A tryptophan lay at the heart of the binding site, with aliphatic side chains, tyrosines and charged residues arranged around it. It belonged to the target, an ArnR1-like winged helix-turn-helix domain-containing protein from Nitrososphaeria.

Target sequence: MKNYEFVRMWVLFHLGYLKSTEKVSESDEVKSFTLIDIWRLLKLSLVYDYPTILELWKLLEDLQHDGLIHIDEDAILSKSHLSITSKGLSFLMNVLKESKTNSDVNKIKERLYDLWAREARLKTPFAPFSLISKEAIKERLEKYLKEIEQGKK

The starting design was a 63-residue minibinder that met this surface with two helices.

Starting sequence: MTLEEVEDRFFALGRAENRALRRIEARVPDPAERERRLREVRAYFNREFDKLVPIYEEVRRRQ

Predicted starting complex, target first:
């Protein structure tokens, strides 16, 4: 899979955003991803460049092995729920900092935010977004990560 | 049909897709022709997965 690192970032950013909404929304919004649902969203987002479901499962196992996500495993993998860890949130904070001086990292970040805006307009029941603007999605995630960084002090 | 059986169908279809994509990548050296064939395979499997989605949603709702 040529876009492995992009898909890793896409997963981490989506799980990070979902985490950032926990305190803001207590209604019936999406609270966690399963493998099938996050794969369905990725398929809609990338159209022809998405990984197969097997490739995505392997990538998720790699992310858990690296300590960036937690897979709440079940005997049936489609019941396994995904969440970002504190180490995963720290990774996202570092990506955002690096993007300020590294144009390649910034291009990846900006592409992710562009995909989010499009994903939000798909109105799918398995997507974590209710916001339609790239700026609002970006502002919520980046504000949340900044607050966590400040609280660590 | 159980959620496990639906999951098995998703992964069986995923294995078939992975084999088809890898075969094209290994056997088609021309980048333009390879891209065209990959898109055709992805379109085929996209339709097959779309047949599974309503079944998955119904089974999940019952569980």
């Amino acid at each position: 899979m040529k876009n492995y690192e992009f898909v890793r970032m896409w997963v981490l950013f989506h799980l990070g955003y979902l985490k950032s909404t926990e305190k803001v929304s207590e209604s019936d919004e999406v609270k966690s991803f399963t493998l099938i649902d996050i794969w369905r969203l990725l398929k809609l987002s990338l159209v022809y460049d998405y990984p197969t479901i097997l490739e995505l499962w392997k990538l998720l196992e790699d992310l858990q092995h690296d300590g960036l996500i937690h897979i709440d495993e079940d005997a049936i993998l489609s019941k396994s729920h995904l969440s970002i860890t504190s180490k995963g949130l720290s990774f996202l904070m570092n990506v955002l900092k690096e993007s300020k001086t590294n144009s390649d990292v910034n291009k990846i970040k900006e592409r992710l935010y562009d995909l989010w805006a499009r994903e939000a307009r798909l109105k799918t029941p398995f997507a974590p977004f209710s916001l339609i603007s790239k700026e609002a999605i970006k502002e919520r995630l980046e504000k949340y990560l900044k607050e966590i960084e400040q609280g660590k002090k | 049909m159980t959620l496990e059986e639906v999951e098995d169908r998703f992964f069986a279809l995923g294995r078939a897709e992975n084999r088809a994509l890898r075969r094209i990548e290994a056997r088609v050296p021309d980048p333009a022709e390879r891209e065209r064939r990959l898109r055709e395979v992805r379109a085929y499997f996209n339709r097959e997965f779309d047949k599974l989605v309503p079944i998955y949603e119904e089974v999940r709702r019952r569980q």

All structures and outcomes described here were computed predictions, untested by experiment. Each mutant was made from, and compared with, the best design so far, called the reference.

## L3R

By the model's reckoning, L3R was a far weaker binder than the starting design. Leu3, in the binder's first helix, had rested against target Lys79, whereas arginine lay against Ile76 and Ser78. A positive charge may have been unwelcome so near the lysine.

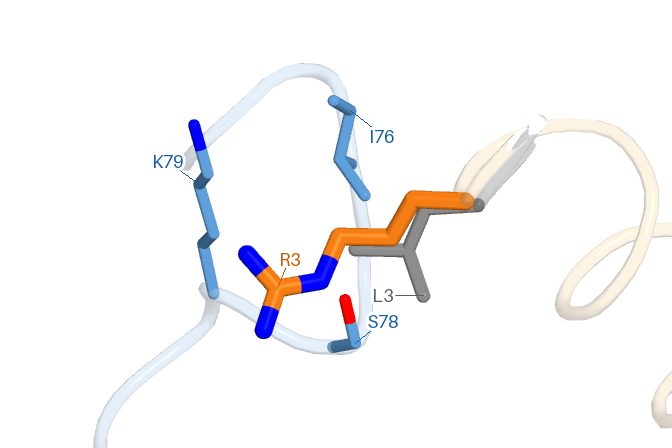
L3R is shown with target Ile76, Ser78 and Lys79, the old side chain in gray, the new in orange and the target's residues in blue. Dashes in these pictures mark polar contacts in a single prediction; only those that persist from model to model count as bonds in the text.

## E17W and F49L

Predicted binding of the E17W/F49L mutant fell far below the reference, and no reliable bound arrangement emerged. Glu17 in the first helix had touched target Thr52, and Phe49 in the second had met the central tryptophan, target Trp39. Either added bulk or lost aromatic packing could have been responsible.

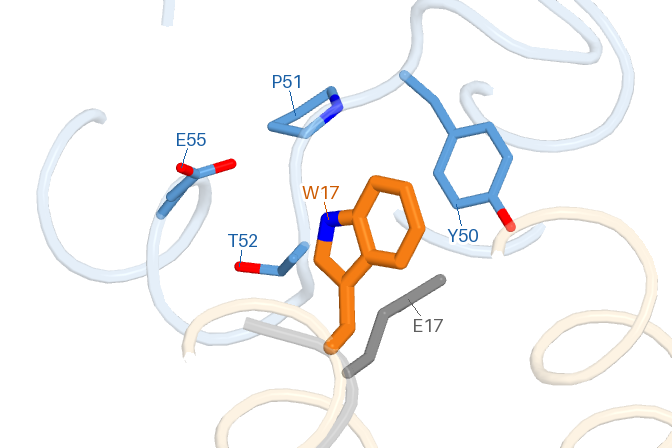
E17W is laid onto the reference pose beside target Tyr50, Pro51, Thr52 and Glu55.

## E7M, F11L and R42F

When E7M, F11L and R42F were modeled together, the complex was severely destabilized and its geometry became uncertain. Glu7 had hydrogen-bonded to the target backbone at Leu77 and Ser78, and Arg42 at Tyr48 and Tyr50. Neither replacement side chain could make such bonds. Phe11, meanwhile, had sat among target Leu35, Ile53, Leu54 and Leu77, so the blame could not be apportioned.

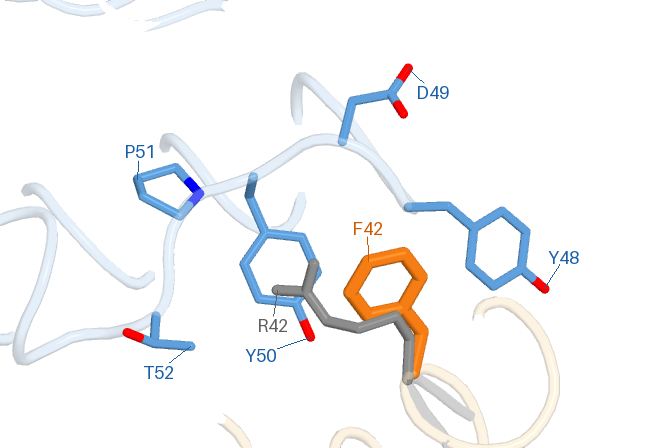
R42F is laid onto the reference pose beside target Tyr48 through Thr52.

## A43D

A43D was flagged as a possible gain in predicted affinity. Ala43, in the second helix, had made no lasting contact, but aspartate lay against target Tyr48 and hydrogen-bonded to it. A carboxylate is a good acceptor for a phenolic hydroxyl, which probably explained the improvement. This mutant became the reference.

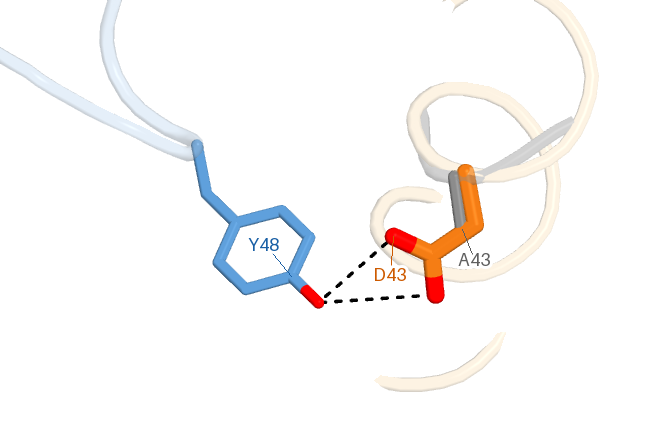
A43D is shown with target Tyr48.

## E4S and E17D

The model judged the E4S/E17D mutant a much weaker binder than the reference and could not place it reliably. Glu4 had only grazed target Ile76, while Glu17 had lain against target Thr52. Shortening the latter side chain may have cost packing, although the substitutions were not separated.

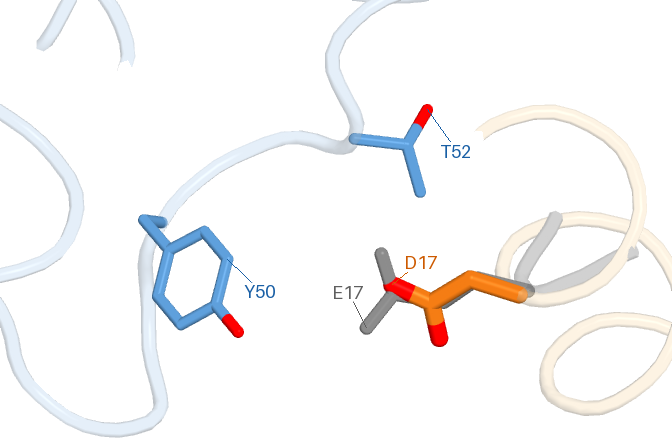
E17D is superimposed on the reference pose near target Tyr50 and Thr52.

## R42Y

For R42Y, the result was a large loss of predicted binding, with no dependable structure. Arg42 had lain along the target's loop tyrosines, Tyr48 and Tyr50, and bonded to the backbone of Tyr50. In this background, a rigid phenol apparently could not stand in for the flexible, charged donor.

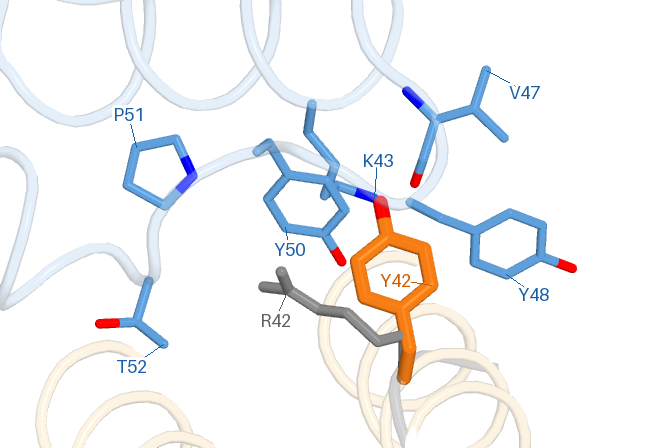
R42Y is superimposed on the reference pose near target Lys43, Val47, Tyr48 and Tyr50.

## G14N

Modeling G14N greatly destabilized the complex and left the binder's placement unresolved. Gly14, in the first helix, had lightly touched target Thr52, Ile53 and Leu54. Its lack of a side chain probably let the helix approach closely, leaving little room for asparagine.

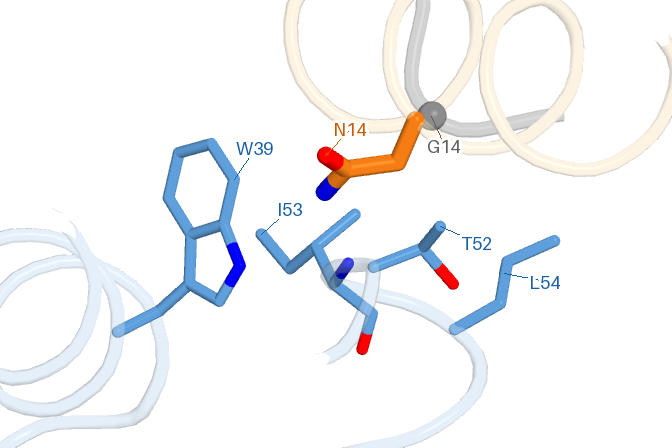
G14N is laid onto the reference pose among target Trp39, Thr52, Ile53 and Leu54.

## E17Q

E17Q raised the prospect of a large loss in predicted affinity. Glu17 had rested on target Thr52, and the mutant yielded no trustworthy complex. Glutamine preserves the size of glutamate but removes its charge, a change whose cost the packing contact did not explain.

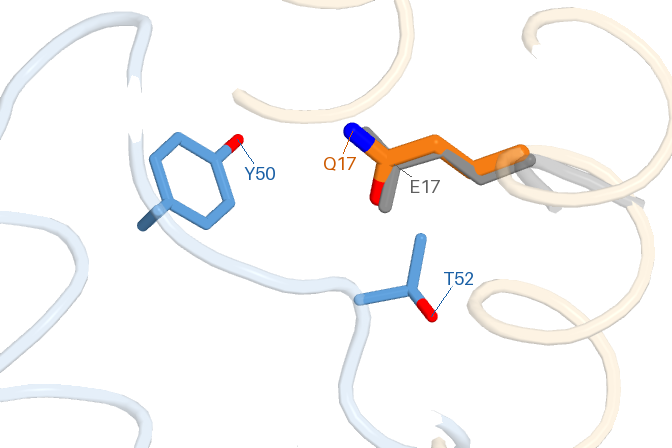
E17Q is laid onto the reference pose beside target Tyr50 and Thr52.

## V53D and R60K

By the model's estimate, the V53D/R60K mutant bound more strongly than the reference. In the second helix, Val53 had scarcely reached target Arg40, whereas Asp53 formed a salt bridge with it. Lys60, like the arginine before it, paired with target Asp37 while lying near the like charge of Arg40. Elsewhere, binder Glu7 gained contact with target Ile36, and binder Glu17 gained packing and a hydrogen bond with target Tyr50.

The new ion pair was a plausible cause, though neither substitution was tested alone. Both were carried forward.

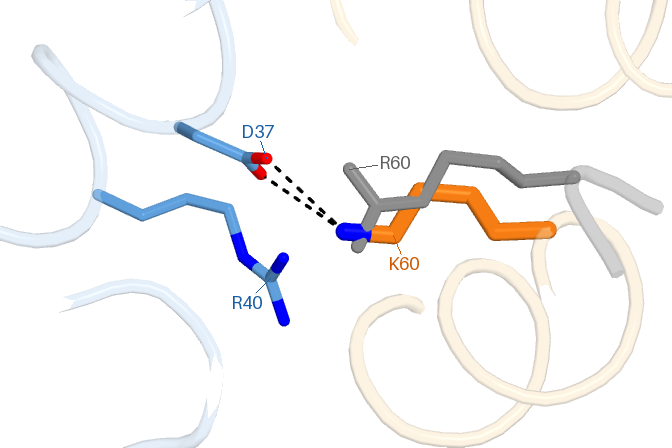
R60K is shown with target Asp37 and Arg40.

## G14N in the new background

G14N was examined again, and the result was a loss of predicted binding relative to the new reference. This time Asn14 settled against target Thr52 and Ile53 and bonded to the Ile53 backbone. However, binder Phe11, Arg15 and Glu17 lost their respective contacts with target Leu35, Leu54 and Thr52. The hydrogen bond seemed to come at the expense of neighboring packing.

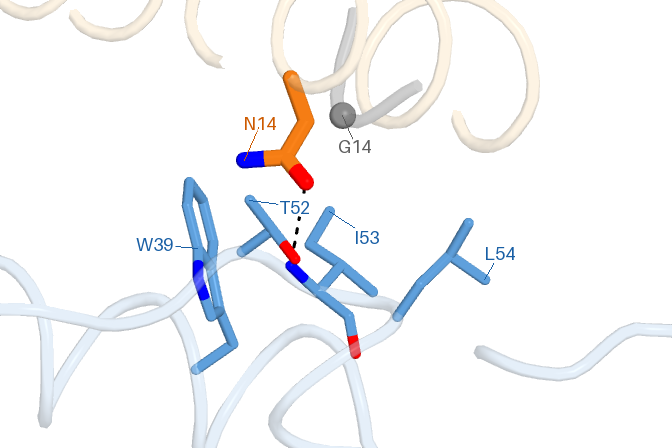
G14N is shown with target Trp39, Thr52, Ile53 and Leu54.

## E7T, E17Q and R42Y

When E7T, E17Q and R42Y were modeled together, the complex was stabilized, and this mutant became the reference. Thr7 kept the glutamate's contacts with target Ile36 and Ser78, adding contact with Ile76 and a hydrogen bond to Ser78. Gln17 still bonded to target Tyr50 and touched Thr52, though its packing against Tyr50 lapsed. Tyr42 spanned target Tyr48, Asp49 and Tyr50, retaining the backbone bond to Tyr50 but not that to Tyr48. In addition, binder Asn46 bonded to the backbone of target Val47, and binder Glu35 formed a salt bridge with target Lys2 while approaching the like charge of Asp49.

E17Q and R42Y had each fared very badly alone in an earlier reference. Their effects apparently depended on context, whether that was Thr7, the intervening substitutions or each other.

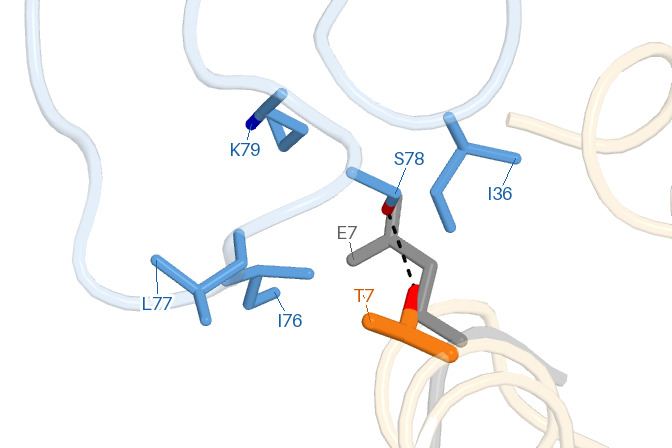
E7T is shown with target Ile36 and Ile76 through Lys79.

## Y42R and N46L

The Y42R/N46L mutant was flagged for a possible drop in computed affinity. Arg42 held target Tyr50 but lacked the tyrosine's contacts with Tyr48 and Asp49. Leu46 touched target Lys43, giving up the asparagine's hydrogen bonds to Tyr50 and the Val47 backbone. Among other losses, binder Asp43 no longer bonded to target Tyr48, suggesting a generally looser hold on the loop.

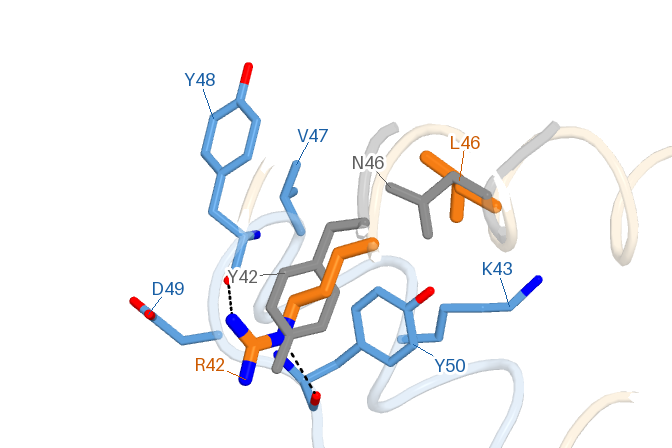
Y42R and N46L are shown with target Lys43 and Val47 through Tyr50.

## F11Y, Y42R and D53V

The model rated the F11Y/Y42R/D53V mutant far weaker than the reference and found no convincing way to seat it. Tyr11 brought a hydroxyl to a position facing the target's aliphatic cluster. The two reversions removed the ring that had lain along the target loop and the carboxylate paired with target Arg40. Any of these might have contributed.

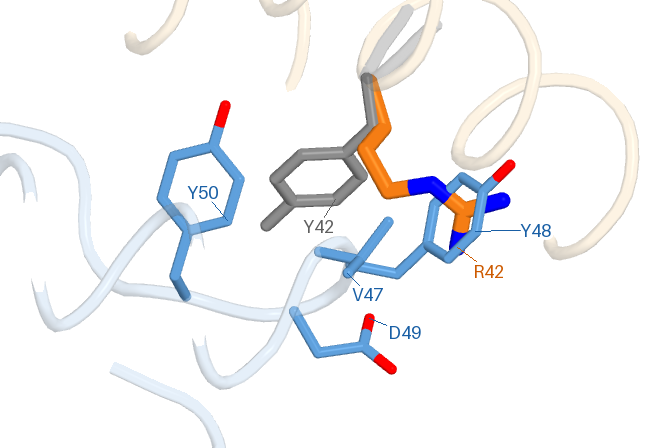
Y42R is superimposed on the reference pose beside target Val47 through Tyr50.

## E35H, R39V and F49P

With E35H, R39V and F49P, predicted binding suffered a large loss, and the complex was poorly defined. Glu35 had paired with target Lys2, Arg39 had leaned on target Tyr48, and Phe49 had covered target Trp39 and Lys43. Besides the removal of these side chains, proline may have distorted the second helix, since it lacks a backbone amide hydrogen.

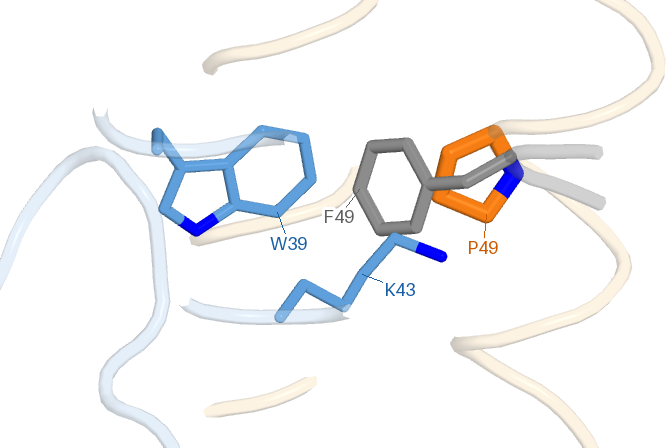
F49P is shown with target Trp39 and Lys43.

## F11M, R15S and L21M

When F11M, R15S and L21M were modeled, the stability of the complex was about unchanged, and the reference was retained. Met11 kept target Ile53 and Leu77 but lost Leu35 and Leu54. Ser15 only brushed target Leu54, where arginine had packed, and Met21 was as marginal to target Thr52 as leucine had been. Binder Thr7 exchanged target Ile36 for Leu77, while binder Asn18 gained a hydrogen bond to target Thr52 and contact with Leu54, perhaps offsetting the losses.

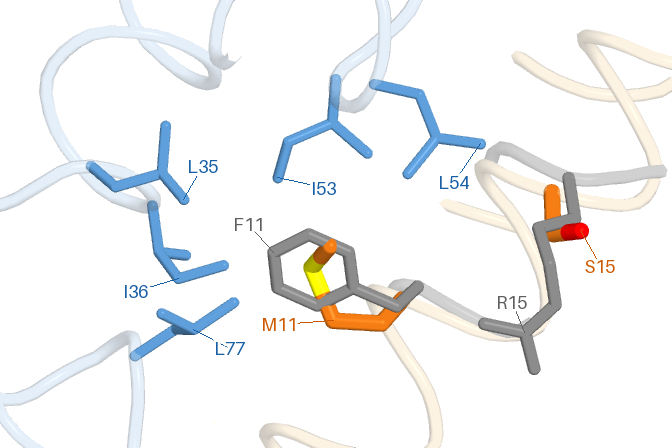
F11M and R15S are shown with target Leu35, Ile36, Ile53, Leu54 and Leu77.

## F11H

The prediction for F11H warned of a possible large loss of affinity, and no credible bound structure was obtained. Phe11 had nestled among target Leu35, Ile53, Leu54 and Leu77. Histidine is also aromatic, but it is smaller and more polar, and its nitrogens would probably have found no partners among those side chains.

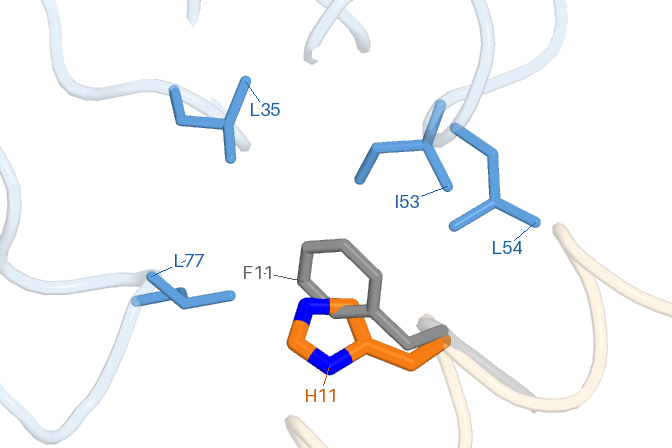
F11H is laid onto the reference pose among target Leu35, Ile53, Leu54 and Leu77.

## L21I, Y42L and F49S

By the model's reckoning, the L21I/Y42L/F49S mutant bound far more weakly than the reference. Ile21 lost a faint contact with target Thr52. Leu42 reached only target Tyr48 and made no backbone bond, while Ser49 hydrogen-bonded to target Lys43 but abandoned Trp39. Binder Thr7 and Phe10 also parted from target Ile36 and Arg40, respectively, and binder Gln17 lost its bond to target Tyr50. Removing both aromatic rings plausibly loosened the wider interface.

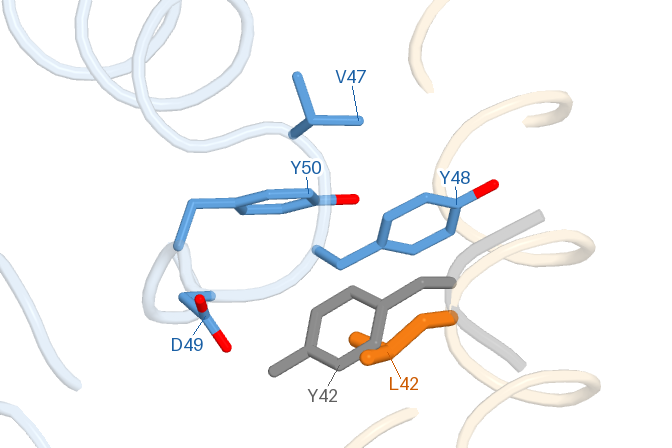
Y42L is shown with target Val47 through Tyr50.

## The design and its target

The best design carried E7T, E17Q, R42Y, A43D, V53D and R60K, and was predicted to bind far better than the starting design.

Final sequence: MTLEEVTDRFFALGRAQNRALRRIEARVPDPAERERRLREVYDYFNREFDKLDPIYEEVKRRQ

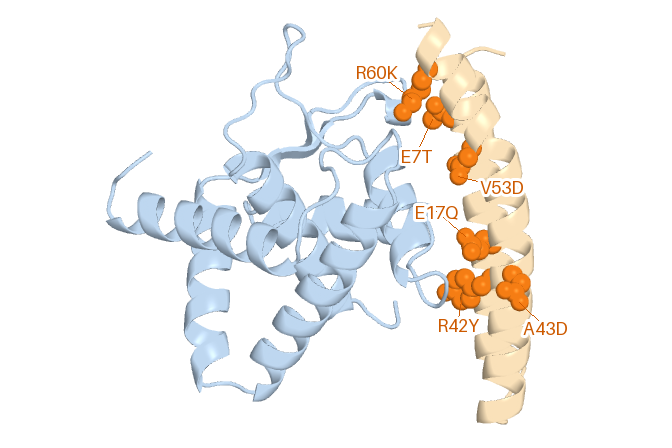
The whole final complex is shown with the target in pale blue, the binder in pale orange and the side chains that differ from the start as orange spheres.

On the binder's first helix, the predictions favored a hydrophobic center, with Phe10 against target Ile36 and Trp39 and a large nonpolar residue at position 11 in the aliphatic cluster. Phenylalanine served there, and methionine was tolerated in one combination. Glycine was preferred to asparagine at position 14. On either side, Thr7 and Gln17 supplied hydrogen bonds to target Ser78 and Tyr50.

On the second helix, the favored design kept aromatic Phe49 against target Trp39 and held the target's tyrosine loop through Tyr42, Asp43 and Asn46, combining packing with hydrogen bonds. Complementary charges completed the interface: binder Asp50 met target Lys43, binder Asp53 and Glu57 met target Arg40, and binder Lys60 met target Asp37.

The predictions disfavored arginine at binder position 3, histidine at 11, and combinations that removed Phe49 or stripped hydrogen bonds from the loop. They favored Gln17 and Tyr42 only when these arrived together with Thr7 in a later background, so neither could be assumed to help alone.